Substitutions in a minibinder against a DALR anticodon-binding domain

The target was a DALR anticodon-binding domain-containing protein from Actinomadura, possibly a single domain of it. Its site combined an arginine-bearing loop with neighboring helices that presented hydrophobic and charged side chains.

Target sequence: MRYAFARAAAVGRRARDFGMRGGRPVGLERPEEQALLALLGEMPGWARHGELSGFLVRLADGFHDVYERCPALPQGEEKPGAVHAARITLAEAARIALSNGLKMIGEIPRERL

Starting binder, 74 residues: ALEVLEKLLEKYKDKSSDERAAVIIMFFIALDAAGNSEAFTKKNEKKLEKEVEKVIDNFDDEEVFDDFLDFDVN

All structures and binding effects described here were computed, and none was measured. Substitutions were made in the binder, and each variant was compared with the working design, the best up to that point.

1. Ile29, in helix 2, grazed target Thr89, Glu92 and Ile96 and was changed to Lys. The substitution was computed to be favorable and was kept. The lysine formed a salt bridge with target Glu92, suggesting that a complementary charge suited this position better than a loosely packed hydrocarbon.

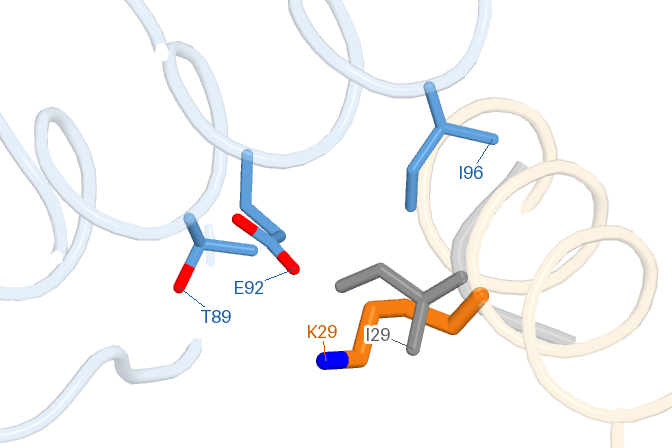
Ile29 to Lys beside target Thr89, Glu92 and Ile96, with the old side chain gray, the new one orange and target residues blue. Each close-up shows one of several predicted models, with close polar atoms joined by dashes; the discussion ignores those that don't recur across predictions.

2. Three loop positions changed: Glu38 to Phe, Thr41 to Pro and Asp61 to Asn. Only Asp61 had contacted the target, lightly, at Arg24. The variant came out ahead in the prediction and became the working design. Phe38 packed against target Met43, Asn100 and Met104, a plausible source of the gain, although it was not tested alone.

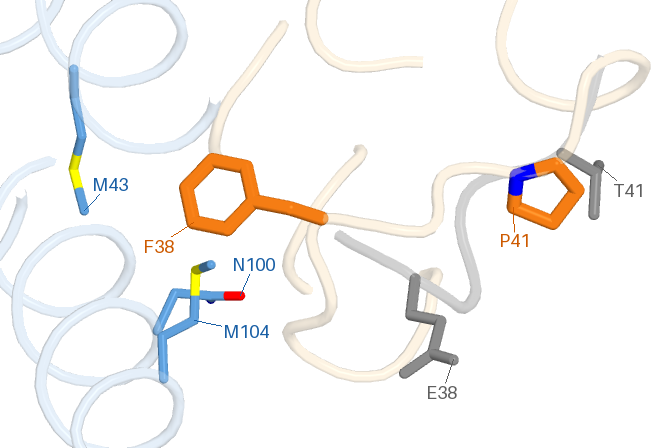
Glu38 to Phe and Thr41 to Pro near target Met43, Asn100 and Met104, with the old binder laid onto the new pose.

3. Leu2 to Met, Ala21 to Met and Phe38 to Val altered residues resting, respectively, on target Pro44, Ala47 and Arg48; Pro25 and Leu37; and Met43, Asn100 and Met104. Binding was predicted to be weaker. Both methionines still packed, but Val38 only brushed target Met104, probably being too short to replace the ring.

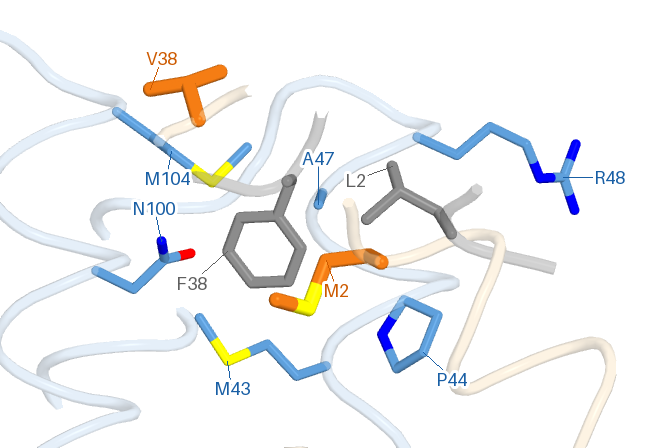
Leu2 to Met and Phe38 to Val with target Met43, Pro44, Ala47, Arg48, Asn100 and Met104.

4. Glu3 to Asp shortened a helix 1 residue that skimmed target Arg48, while Asp67 to Glu lay off the interface. By the model, this variant was more likely to bind, and both were retained. Binder Phe38 additionally reached target Ala47, but neither substituted residue gained a contact that explained the result.

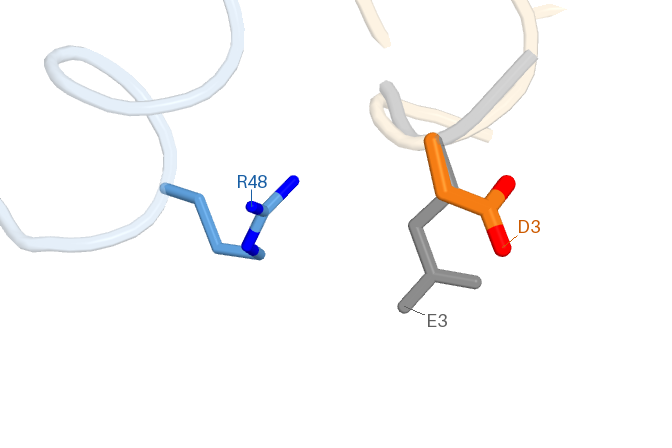
Glu3 to Asp near target Arg48.

5. Glu6 to Gln, Phe28 to Ser and Glu62 to His were combined. The glutamates had paired with target Arg48 and Arg24, respectively, and Phe28 had nestled among target Leu40, Met43, Ala93, Ile96 and Ala97. The variant came out behind in the prediction. Both salt bridges vanished and Ser28 reached only target Ala93, so lost charge pairing and an emptied hydrophobic patch could each have contributed.

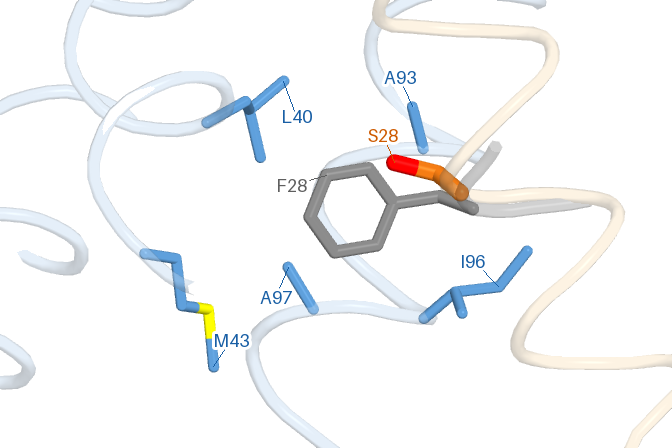
Phe28 to Ser among target Leu40, Met43, Ala93, Ile96 and Ala97.

6. Ile24 to Val trimmed a helix 2 side chain lying on target Leu40 and Gly41, alongside Asp57 to Asn and Val73 to Phe, both off the interface. Tighter binding was predicted, and all three were carried forward. Val24 kept only target Leu40, and binder Glu62 lost its salt bridge, leaving the gain unexplained by contacts.

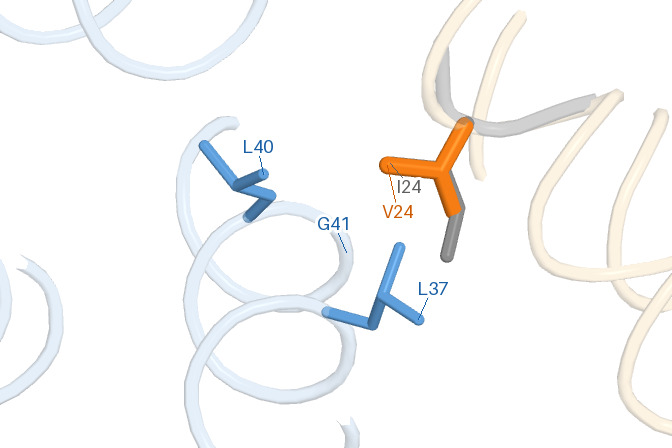
Ile24 to Val beside target Leu37, Leu40 and Gly41.

7. Leu9 to Gln was paired with Ser37 to Pro. The leucine had grazed target Gly41, and the serine had made a backbone hydrogen bond with target Asn100. The prediction was essentially unchanged, and the working design stood. Pro37 packed on target Asn100 and Met104, perhaps offsetting the lost bond.

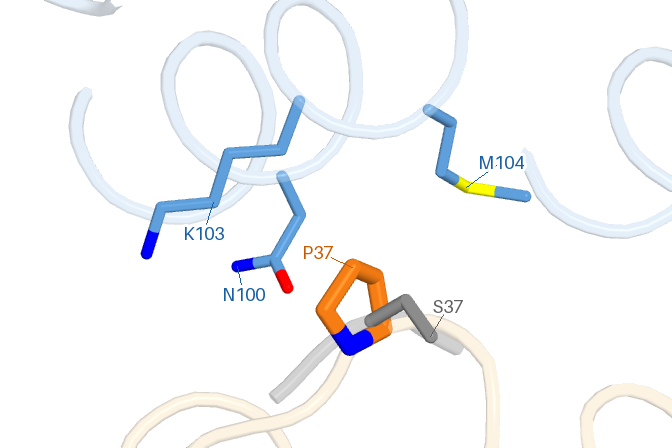
Ser37 to Pro near target Asn100, Lys103 and Met104.

8. Leu2 to Gln, Asn36 to Asp and Phe65 to Ile followed. Leu2 had covered target Pro44, Ala47 and Arg48, Asn36 had brushed target Asn100, and Phe65, in helix 4, had spanned target Gly23, Arg24, Pro25 and Thr89. The combination was computed to be strongly unfavorable. Gln2 disengaged and Ile65 retained only target Arg24, suggesting a cost from losing nonpolar packing at both ends of the site.

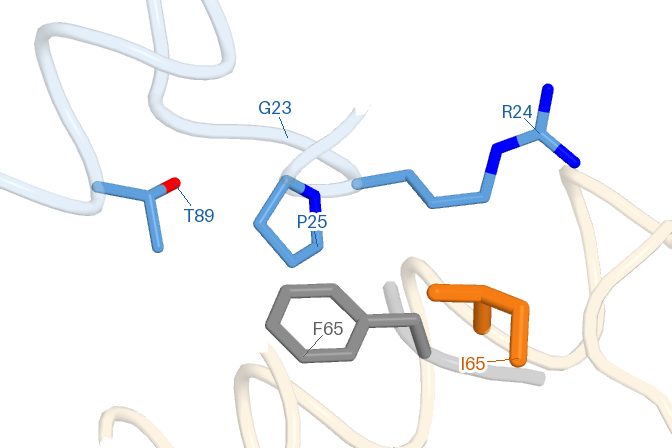
Phe65 to Ile with target Gly23, Arg24, Pro25 and Thr89.

9. Ala22 to Val, Lys29 to His and Asp66 to Gln were made together. Ala22 had sat on target Pro25, while Lys29 by now only skimmed target Glu92 and Ile96, and Asp66 the target loop. The variant fell far behind in the prediction. His29 packed on target Thr89, Glu92 and Ala93, and Gln66 hydrogen-bonded to target Arg21 and Gly22, but these gains may not have repaid the removal of charges complementary to the target.

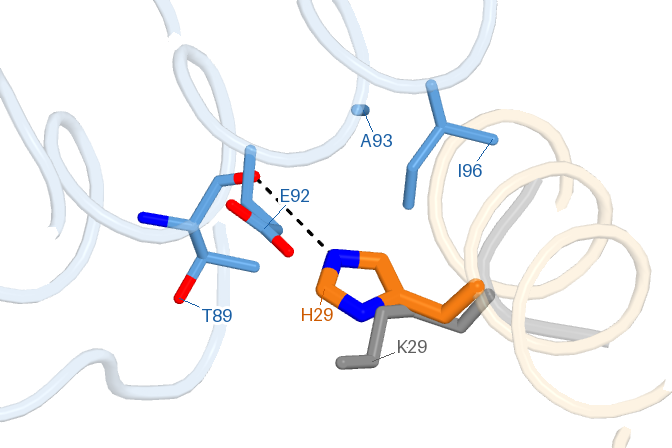
Lys29 to His beside target Thr89, Glu92, Ala93 and Ile96.

10. Leu9, at the fringe of target Gly41, was changed to Gln alone. The model made binding much less likely. Gln9 kept the same faint contact, while others shifted and binder Ser17 lost its hydrogen bond to target Gln34. The contacts did not explain why this substitution had been tolerated alongside Pro37.

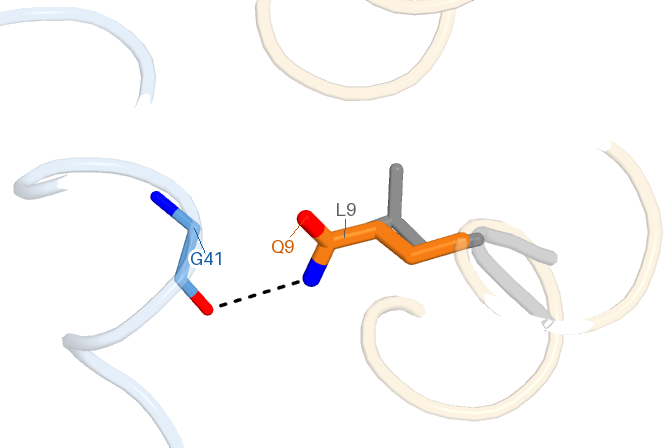
Leu9 to Gln near target Gly41.

11. Ala21 to Gly, Asp32 to Glu and Glu62 to Leu came next. Ala21 had touched target Pro25 and Leu37, Asp32 had paired with target Arg95 beside Glu92 and Ile96, and Glu62 had rested on target Arg24. Far weaker binding was predicted. Glu32 kept the salt bridge and Leu62 the packing, but Gly21 lost most of its contact and may also have loosened helix 2.

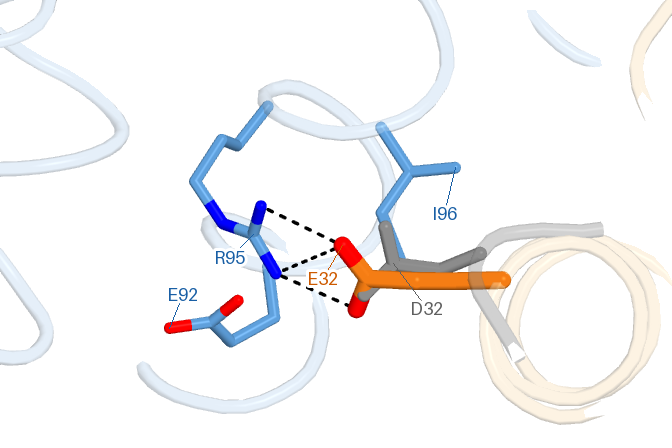
Asp32 to Glu with target Glu92, Arg95 and Ile96.

12. Asp3 to Tyr, at the edge of target Arg48, accompanied Asp32 to Glu, opposite target Arg95, and Phe65 to Asp, over the target loop. The set was computed to be unfavorable. Tyr3 packed on target Arg48 and Glu32 preserved the existing contacts, whereas Asp65 made no lasting contact, again suggesting that the aromatic ring mattered.

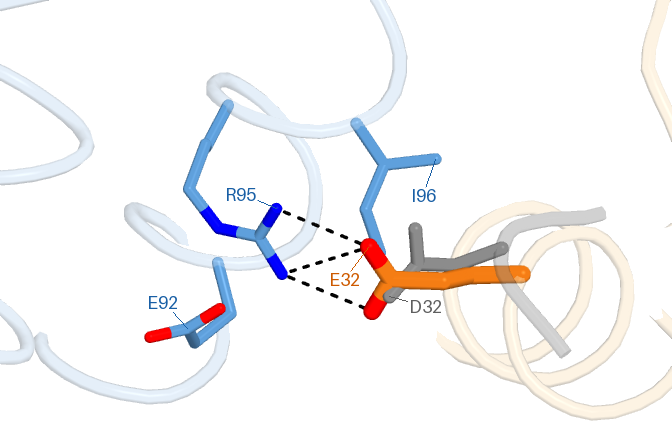
Asp32 to Glu beside target Glu92, Arg95 and Ile96.

13. Phe38 to Tyr, Phe59 to Lys and Asp66 to Trp were introduced. Phe38 had lain on target Met43, Asn100 and Met104, Phe59 on target Arg24 and Val26, and Asp66 loosely against the target loop. By the model, binding became less likely. Tyr38 lost target Met43, while Lys59 and Trp66 merely grazed the loop. A lysine was probably ill suited to its arginines.

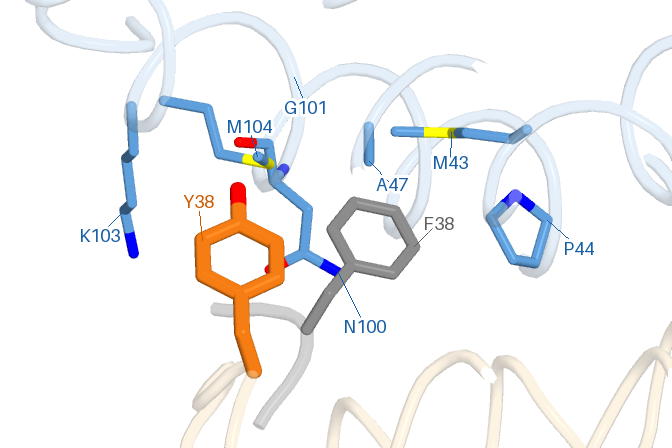
Phe38 to Tyr near target Met43, Asn100 and Met104.

14. Ser37 to Pro, at the backbone hydrogen bond with target Asn100, was combined with Val64 to Ala, off the interface. The variant came out level in the prediction and was not adopted. Pro37 packed on target Asn100, Lys103 and Met104, apparently another even exchange.

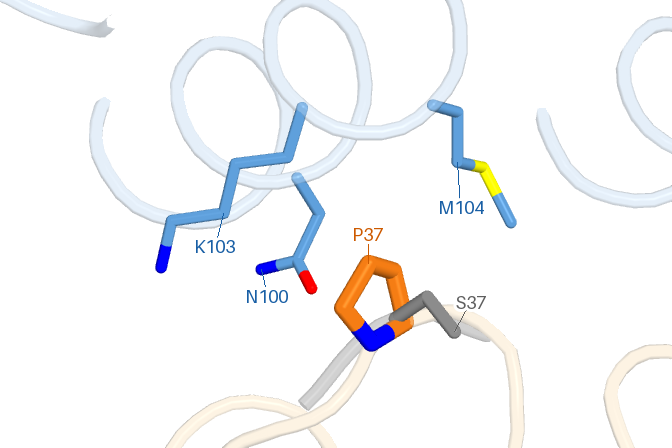
Ser37 to Pro with target Asn100, Lys103 and Met104.

15. Phe38 to Lys and Glu62 to Asp replaced residues lying against the target's Met43 and Met104 patch and its Arg24, respectively. The pair was computed to be highly unfavorable. Asp62 stayed in contact, but Lys38 left the surface, consistent with a patch that preferred a nonpolar ring to a charge.

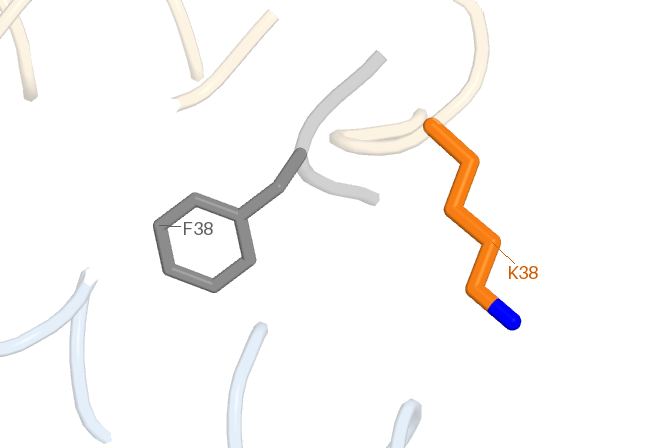
Phe38 to Lys, with the old binder laid onto the new pose and no target residue close enough to draw.

16. Asp3 to Glu and Glu6 to Arg changed two neighbors of target Arg48, the first a glancing contact and the second its salt-bridge partner. The variant was predicted to bind more weakly. Neither new residue engaged the target, and Arg6 presumably replaced attraction with repulsion.

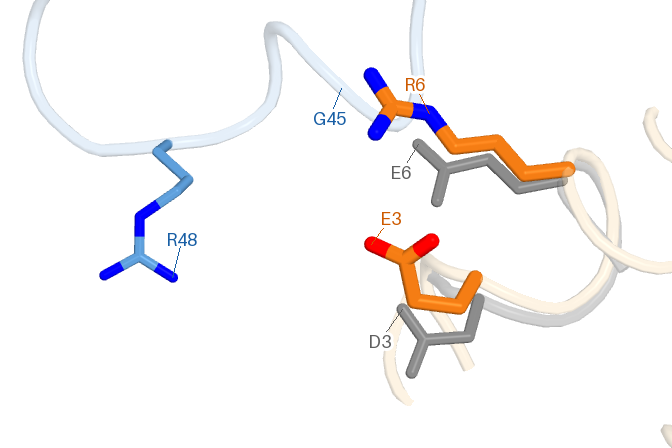
Glu6 to Arg and Asp3 to Glu near target Gly45 and Arg48.

17. Leu5 to Tyr, Glu6 to Leu and Ser17 to His affected packing on target Gly41 and Pro44, the salt bridge to target Arg48 and the hydrogen bond to target Gln34, respectively. This variant finished well behind in the prediction. Tyr5 added a hydrogen bond to the backbone of target Gly41, which probably could not make up for losing both existing polar links.

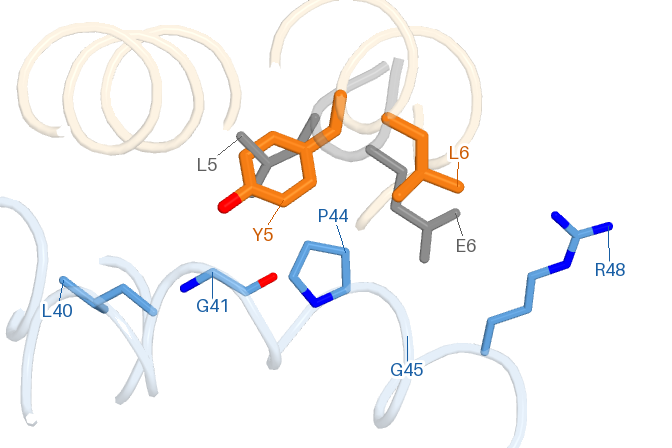
Leu5 to Tyr and Glu6 to Leu with target Gly41, Pro44 and Arg48.

18. Asp32, paired with target Arg95 and packed on target Ile96, was changed to Trp. Predicted binding weakened sharply. Trp32 retained the packing but not the salt bridge, suggesting that this charge pair was worth more than relief from the like charge of nearby target Glu92.

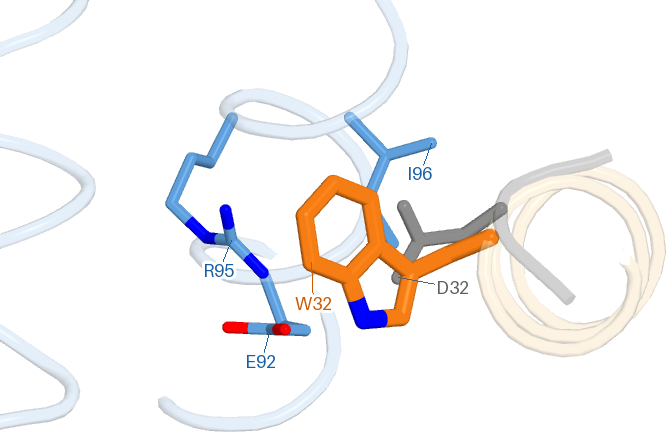
Asp32 to Trp beside target Glu92, Arg95 and Ile96.

The best design overall was variant 6, which accumulated the substitutions of variants 1, 2, 4 and 6. It came out far ahead of the start in the prediction, with a confidently modelled interface.

Final binder: ALDVLEKLLEKYKDKSSDERAAVVIMFFKALDAAGNSFAFPKKNEKKLEKEVEKVINNFDNEEVFDEFLDFDFN

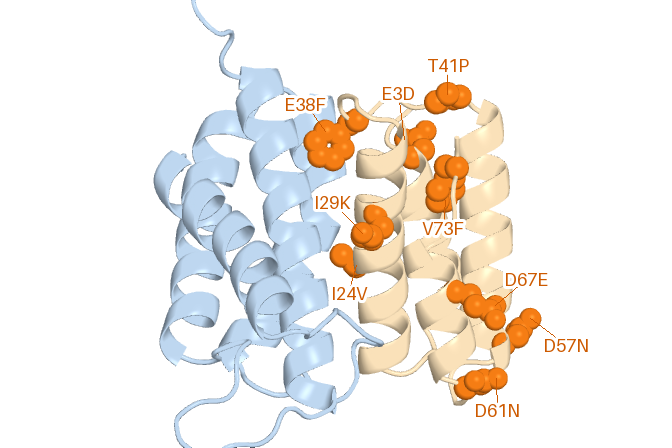
The final complex, with the target pale blue, the binder pale orange and side chains differing from the start as orange spheres.

The predictions favored broad nonpolar packing bordered by complementary charges, although most evidence came from combined substitutions. Phenylalanines carried much of the packing: binder Phe28 among target Leu40, Met43 and Ile96, Phe38 on target Met43 and Met104, and Phe59 and Phe65 on the loop around target Arg24. Binder Leu2 and Leu5 covered target Pro44, while compact Ala21, Ala22 and Val24 fitted along helix 2. The favored polar residues were binder Glu6 for target Arg48, Asp32 for target Arg95, Lys29 near target Glu92 and Ser17 for target Gln34.

The predictions argued against shrinking the phenylalanines or making them polar, removing the acids at binder positions 6 and 32, and introducing Gln9 alone. Added contacts were not enough in themselves, since variants that gained them while giving up these features still fell behind in the model.